# Mutations in a minibinder for a nuclear transport factor 2 family protein

The target is a nuclear transport factor 2 family protein from Archangiaceae.

Target sequence: MSTADDKLAILEVMTSYFFALDALADPAALMSHYAPDAVWECYNYGEKEPALRFDSREQIEMVVAMEAAKPNPQLLRHHPSGTLFRELTATTAVTRTKVLVTAQHPEDPAPRVRNTATCEGRWSKLEQGWKLSQWTIFRDPAA

Starting binder: MDEEERKKVKKAVKKFFEAVKKKEGLDEEELRKLLLKLAKELAAELPEDDDDDEEDWDFLLFMMNALYNKLMRIIKRNRRRRRRRRRRR

Structure prediction before any mutation:
């Protein structure tokens, strides 16, 4: 398997993950992007400790269920603008992706910028394909 | 959500925790259903204004995660205690 094939496969899964995050119509589909022992965390700008950290599948599932049940949800879009592969082996990878997130109430005439972030992905190649073993969001300052 | 509303959420979460930790025979699936119901009720009280939603939502996620972790530790401890009592008989 070539390095380019692995990179394309990871980018496809990441794109699928962003689509699933934006839609939140099917929590099981979103959860399928995570490895069994996945970690999700985020940091506010300049902070050394995570603002939120979920380090079990059950925690991530509960959060996904909460997000899917949010009343009056906005239309969210995650816009990646390129990905660096910091590490890549036959079975693991580390990515960094710049992400712009927009949000729109359906009644508004245009979307607004919600935030920007740098997202770090840690990936493992499993029997079912590449999966996220960790997703870390480094938030830029709030507007 | 202002500080007074956040105090109300914290109080509701604490009240829920105290009620649920006393329940006998609660399993993980039942706990998850109860927690999701609480989360929906608390989320329904959030203002619709976008500028406050992210901070309010992060606060709610933090509170629910802390609540889940505490209750799961209690459920797992109670299972071990029941197994030990059965063995010692």
């Amino acid at each position: 398997m070539s390095t380019a094939d692995d990179k394309l496969a990871i980018l496809e899964v990441m794109t699928s993950y962003f689509f699933a995050l934006d839609a939140l119509a099917d929590p099981a589909a979103l959860m399928s992007h995570y490895a069994p022992d996945a970690v999700w965390e985020c940091y506010n700008y300049g902070e050394k400790e995570p603002a939120l950290r979920f380090d079990s599948r059950e925690q991530i599932e509960m959060v996904v269920a909460m997000e899917a049940a949010k009343p009056n949800p906005q239309l969210l879009r995650h816009h990646p603008s390129g990905t660096l592969f910091r590490e890549l082996t036959a079975t693991t990878a580390v990515t960094r992706t710049k992400v712009l997130v927009t949000a729109q109430h359906p009644e508004d005439p245009a979307p607004r910028v919600r935030n920007t972030a740098t997202c770090e992905g840690r990936w493992s190649k499993l029997e079912q394909g590449w999966k996220l073993s960790q997703w870390t969001i480094f938030r830029d300052p709030a507007a | 959500m202002d500080e007074e509303e956040r105090k109300k959420v914290k109080k509701a979460v604490k009240k829920f925790f105290e009620a649920v930790k006393k329940k006998e025979g609660l399993d993980e699936e039942e706990l998850r259903k109860l927690l999701l119901k609480l989360a929906k009720e608390l989320a329904a009280e959030l203002p619709e204004d976008d500028d406050d939603d992210e901070e309010d939502w992060d606060f709610l996620l933090f509170m629910m995660n802390a609540l889940y972790n505490k209750l799961m530790r209690i459920i797992k401890r109670n299972r071990r205690r029941r197994r030990r009592r059965r063995r010692r008989r």

All structures and effects on binding described here are a model's predictions, plausible estimates rather than measurements.

## Helices 2 and 3 and the connecting loop

The first candidate combines Lys40Ile in helix 2 with Leu60Tyr and Asn65Leu in helix 3, and the calculation disfavors it. Originally these positions touch the target's Ala69, Met66 and Phe54, respectively, and Asn65 hydrogen-bonds to target Gln59. Leucine cannot make that bond, but the model places this binder too uncertainly to reveal a cause. The starting design remains the template, the best design so far, on which each candidate is built.

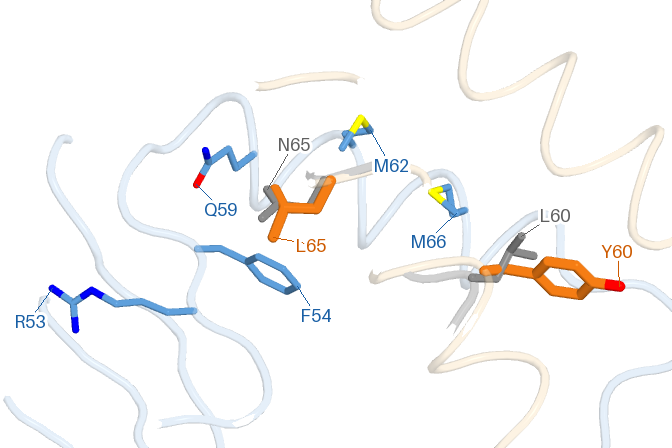
Asn65Leu and Leu60Tyr near target Phe54, Gln59 and Met66, with old side chains gray, new ones orange and target residues blue. In every panel, a dashed line is a polar contact in that particular model; a bond that most other predictions lack is treated as absent in the text.

Ala44Lys, in helix 2, leaves predicted binding about the same. Alanine only grazes target Pro71, and the longer lysine finds no lasting partner.

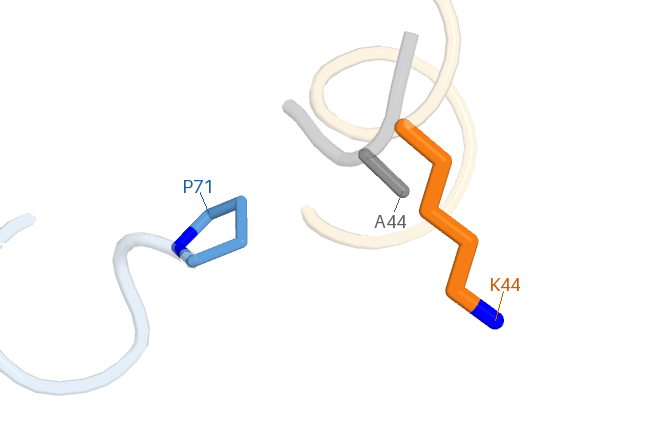
Ala44Lys beside target Pro71.

The loop mutation Glu48Asp also makes little difference to the calculation. Glutamate rests against target Asn72 and hydrogen-bonds to it, whereas the shorter aspartate hardly reaches it, suggesting that the bond is dispensable.

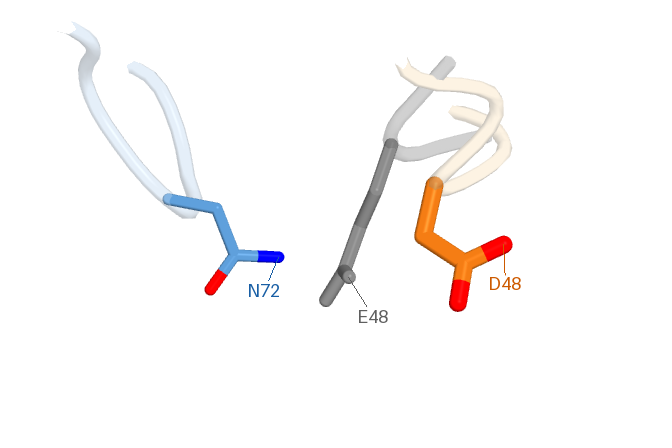
Glu48Asp beside target Asn72.

With Asn65Arg, the model finds binding about as likely as before. Arginine preserves the contacts with target Phe54 and Gln59 and adds a hydrogen bond to the backbone of target Arg53. A longer polar side chain apparently fits without offering an advantage.

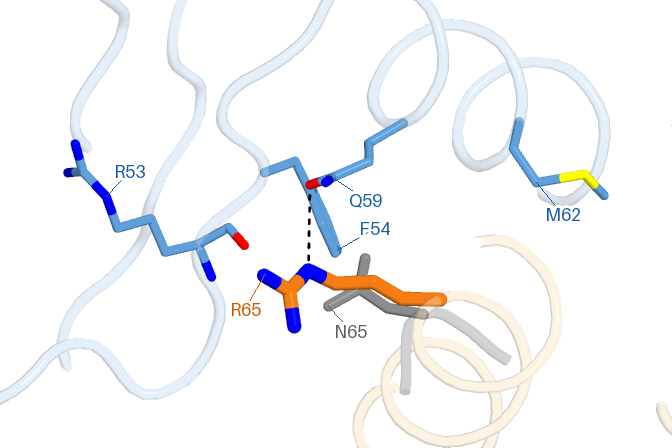
Asn65Arg among target Arg53, Phe54 and Gln59.

Ala43Ser in helix 2, together with Asn65Trp and Asn69Lys in helix 3, makes binding far less likely, by the model. In the template, Ala43 lies against target Pro71 and both asparagines hydrogen-bond to target Gln59. Replacing both may disrupt this polar patch, although no reliable arrangement emerges to test the idea.

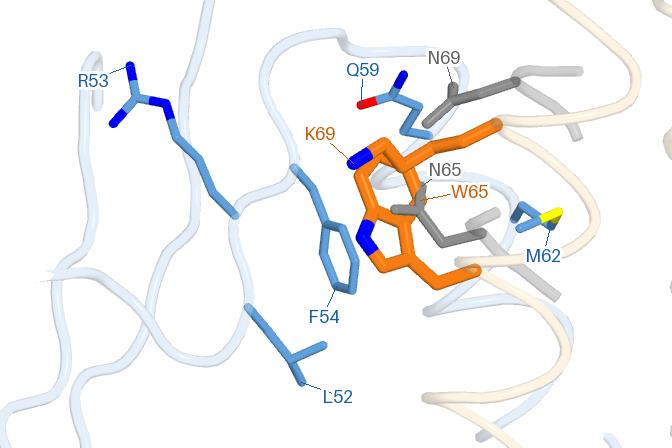
Asn65Trp and Asn69Lys near target Phe54 and Gln59.

## The middle of the helical face

Leu61Lys, in helix 3, is favored by the calculation and becomes the template. Leucine sits against the target's Leu52, Val63 and Met66. Lysine retains the first two, reaches target Phe54 and forms a salt bridge with target Glu67, while binder Asn69 loses its bond to target Gln59. Lysine probably suits the site because its hydrocarbon stem covers the nonpolar surface while its charged tip reaches the neighboring acid.

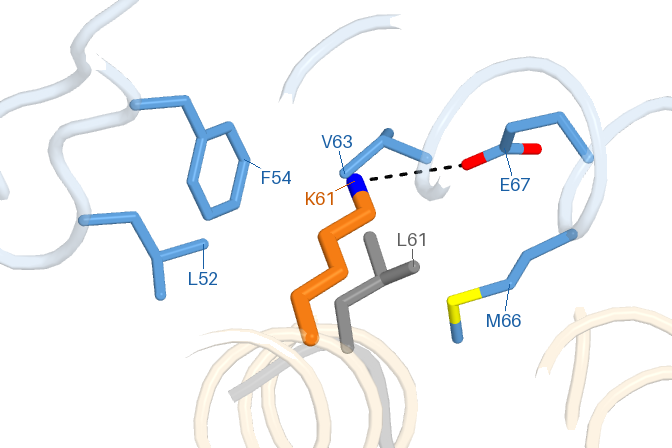
Leu61Lys among target Leu52, Phe54, Val63, Met66 and Glu67.

Trp57Phe, in the same helix, has no appreciable predicted effect and is not retained. Phenylalanine keeps tryptophan's contacts with target Met66 and Lys70 and also touches target Glu67, so the smaller ring seems sufficient.

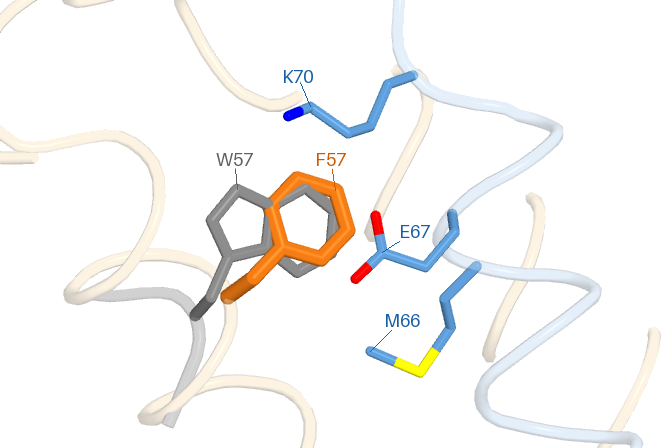
Trp57Phe against target Met66, Glu67 and Lys70.

The model considers a candidate with Lys23His, Leu36Val and Tyr68Ala less likely to bind. Loop position 23 has no regular target contact with either residue. In helix 2, valine only brushes target Met62, which leucine had covered. In helix 3, alanine keeps tyrosine's contact with that methionine but loses target Glu58 and Gln59. Either truncation could be responsible.

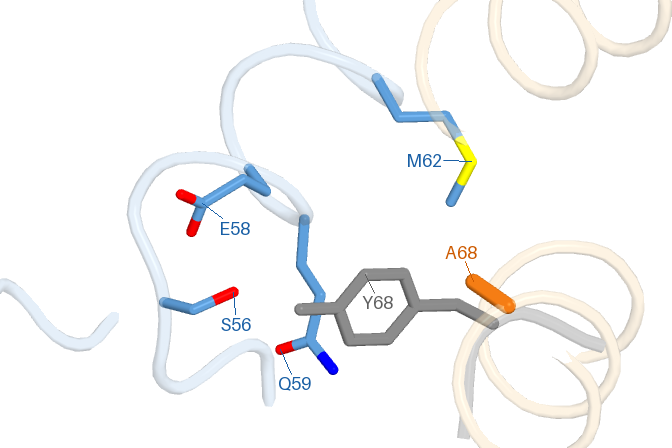
Tyr68Ala near target Glu58, Gln59 and Met62.

Leu36Asp and Ala39Val in helix 2, with Asp52Glu in the connecting loop, are likewise disfavored. Aspartate at 36 gives up target Met62 and scarcely meets target Ala65, while valine at 39 maintains contact with target Met66. Glutamate at 52 loses a hydrogen bond to target Gln74 and a salt bridge to target Arg112. Both nonpolar and polar contacts disappear, and their costs cannot be separated.

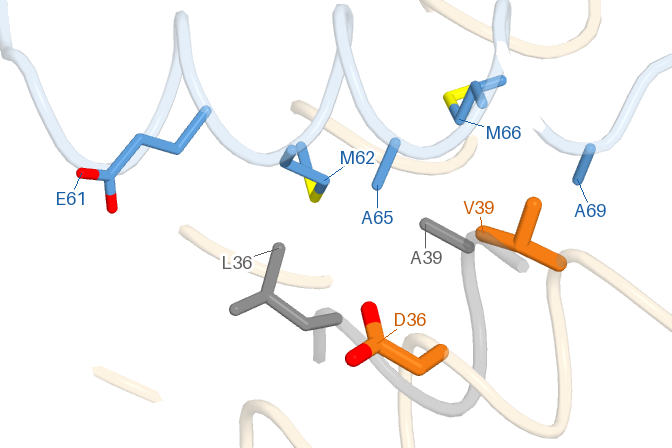
Ala39Val and Leu36Asp facing target Met62, Ala65 and Met66.

## The interface margins and neighboring sites

Lys7Ala with Arg32His is more likely to bind, by the model, and both pass into the template. Position 7, in helix 1, has no persistent target contact before or after. In helix 2, Arg32 touches target Glu58 and forms a salt bridge with target Glu61; histidine lies against both and hydrogen-bonds to Glu61. A compact ring may fit these acids better, though Lys7Ala could contribute indirectly.

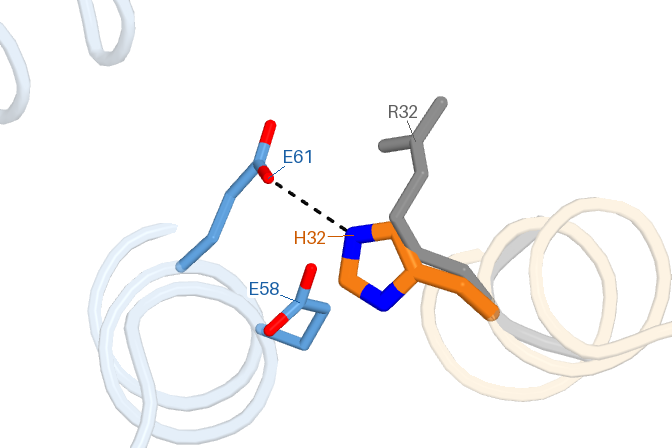
Arg32His beside target Glu58 and Glu61.

The calculation is indifferent to Asp53Ser, and the template stands. Neither side chain at this loop position engages the target consistently. Binder Asp49 gains a salt bridge to target Lys70, without evident benefit.

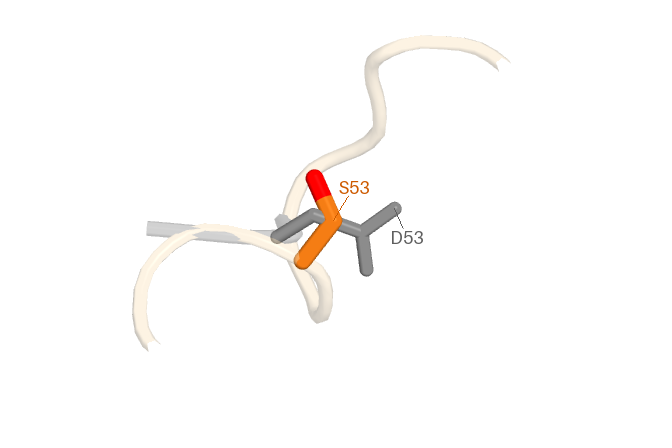
Asp53Ser, with no target residue close enough to draw.

Ala39Phe with Asn65Phe lowers the modelled likelihood of binding. Position 39 still meets target Met66. Phe65 touches target Phe54 and Gln59 but cannot reproduce asparagine's hydrogen bonds to Gln59 and the target's Arg53 backbone. Binder His32 and Leu36 also lose contact with target Glu61. Lost hydrogen bonds or a helix displaced by added bulk could explain the result.

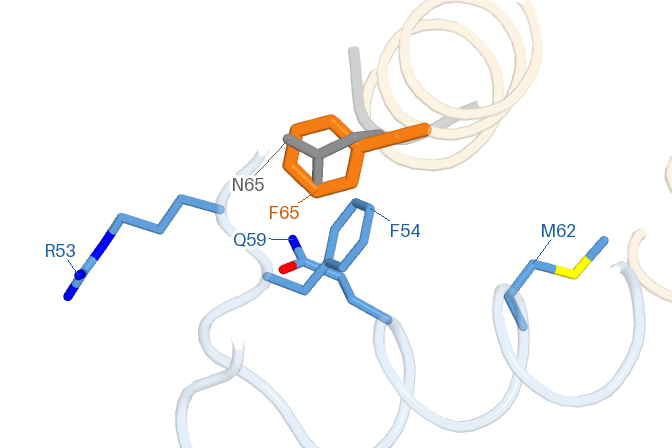
Asn65Phe near target Arg53, Phe54 and Gln59.

Lys76Arg, farther along helix 3, leaves the prediction essentially unchanged. It conserves the charge at a position without a stable target partner, and a new contact between binder Asp50 and target His105 brings no gain.

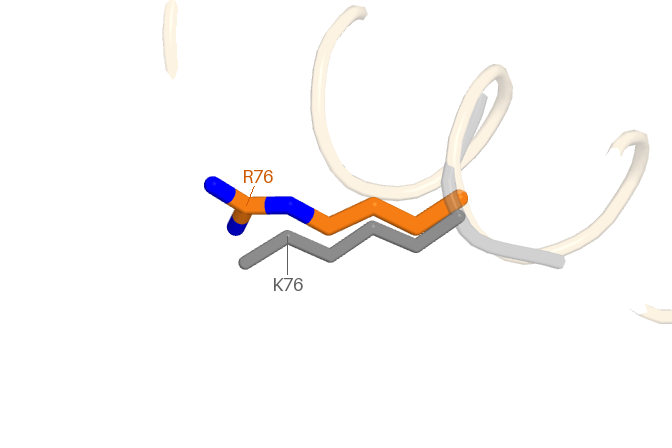
Lys76Arg, with no target residue within drawing range.

## The acidic loop and the flanking helices

The calculation strongly disfavors the combination of Asp51Pro, Trp57Phe and Tyr68Leu. Proline removes the loop's contacts from position 51, including those with target Gln74 and a salt bridge to target Arg112. Phe57 keeps tryptophan's partners, and Leu68 retains target Glu58 and Gln59 while adding Met62. Because Trp57Phe alone was neutral on an earlier template, suspicion falls on the proline or the loss of the polar ring at 68.

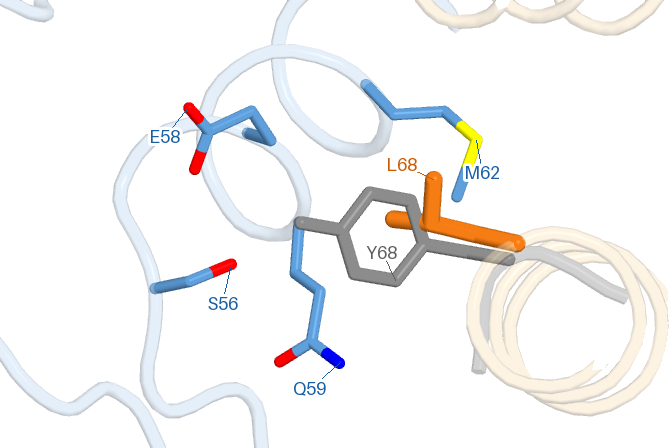
Tyr68Leu near target Glu58, Gln59 and Met62.

Glu54Asp with Phe62Leu, both in helix 3, is about as likely to bind as the template, by the model. The acid at 54 switches its salt bridge from target Arg139 to target Arg114, and leucine settles against target Leu52, which phenylalanine had only skimmed. The two arginines appear to offer alternative partners for an acid. Neither mutation is kept.

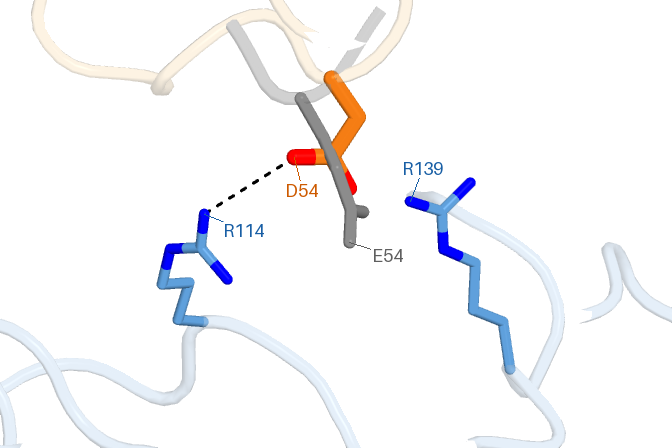
Glu54Asp near target Arg114 and Arg139.

Asp52Pro is disfavored by the calculation. Aspartate forms a salt bridge with target Arg112, whereas proline holds no target contact. Elsewhere, binder Lys61 loses target Met66 and binder Met64 loses target Met62. Since glutamate here also lost the bridge, aspartate's particular geometry may matter along with its charge, and proline may additionally constrain the loop.

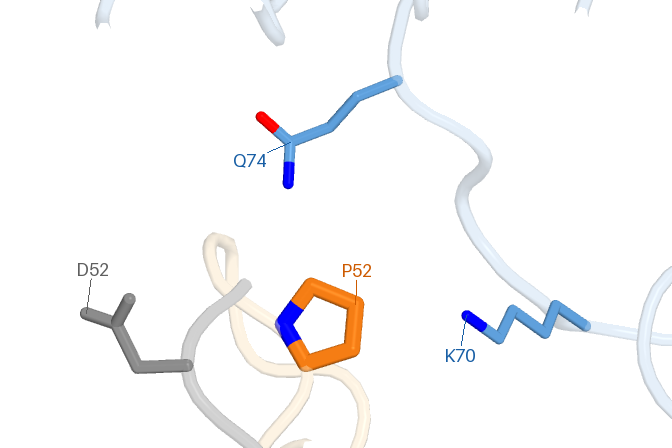
Asp52Pro near target Lys70 and Gln74, with the old binder laid onto the new pose.

Binding becomes much less likely in the model with Leu36Ala and Met64Leu. In helix 3, leucine preserves methionine's contacts with target Met62 and Met66. In helix 2, alanine loses leucine's contacts with target Glu61 and Met62, and binder His32 and Lys40 lose interactions with the same target helix. Leu36 may therefore brace helix 2, although its replacement is never tested alone.

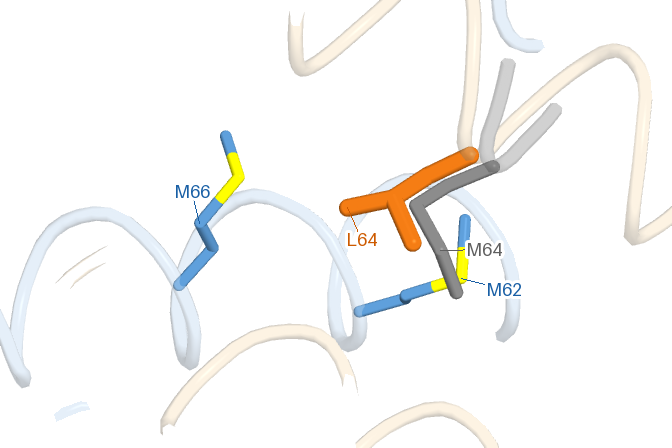
Met64Leu against target Met62 and Met66.

Ala44Asp reduces the predicted likelihood of binding. Both side chains make only glancing contact with target Ala69 and Pro71, so the contacts offer no explanation. Given that lysine was tolerated earlier, negative charge or aspartate's poor helix propensity may be responsible.

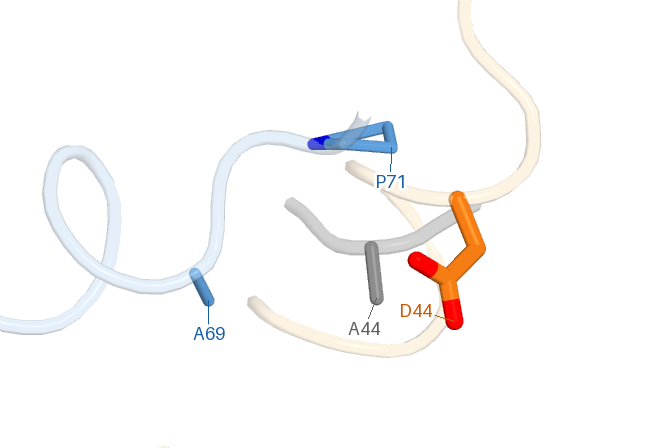
Ala44Asp near target Ala69 and Pro71.

Tyr68His, Arg77Glu and Arg84Leu, all in helix 3, are together favored by the calculation and carried forward. Histidine keeps tyrosine's contact with target Gln59 but not Glu58, and binder Trp57 loses target Met66. Positions 77 and 84 remain without regular target partners. The contacts do not explain the gain, which could reflect the smaller polar ring or reduced repulsion within the arginine-rich end of the helix.

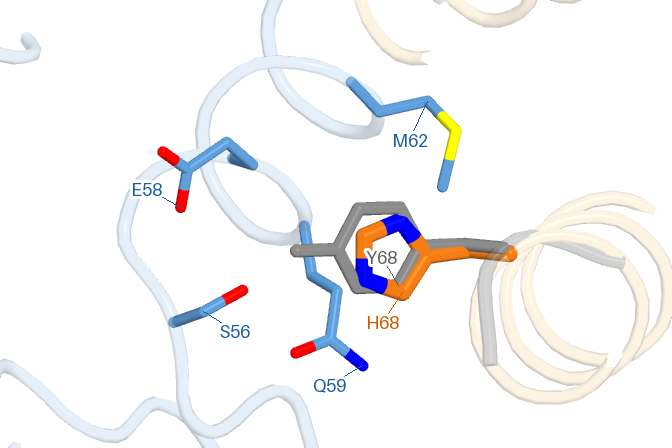
Tyr68His near target Glu58, Gln59 and Met62.

## What the target asks of a binder

The best design carries Lys7Ala, Arg32His, Leu61Lys, Tyr68His, Arg77Glu and Arg84Leu. By the model, it is far more likely to bind than the starting design, and its interface is confidently predicted.

Final binder: MDEEERAKVKKAVKKFFEAVKKKEGLDEEELHKLLLKLAKELAAELPEDDDDDEEDWDFLKFMMNALHNKLMRIIKENRRRRRLRRRRR

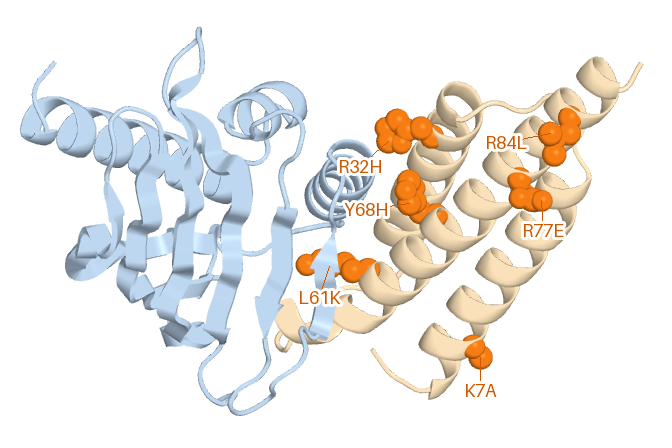
The final complex, with the target pale blue, the binder pale orange and side chains that differ from the start as orange spheres.

The predictions favor nonpolar cover for target Met62 and Met66, supplied by binder Leu36, Ala39, Ala43, Leu60 and Met64. Beside this patch they favor lysine at binder position 61, which spans nonpolar surface and pairs with target Glu67. It is the only improvement isolated to one mutation. At binder position 57, either tryptophan or phenylalanine serves against target Lys70.

Around this center, the predictions favor polar partners. Binder Asn65 and Asn69 hydrogen-bond to target Gln59, and arginine is tolerated at 65. The binder's His32 meets target Glu58 and Glu61, and its His68 meets target Gln59, though each arrives with other mutations. Binder acids face the target's basic residues: Glu54 pairs with Arg114 and Arg139, Asp58 with Arg139, and Asp52, in the final model, with Lys70.

The calculation argues most directly against proline at binder position 52 and aspartate at 44. On the weaker evidence of combined mutations, it also disfavors shortening Leu36, placing proline at 51, and putting nonpolar side chains at 65 or 68.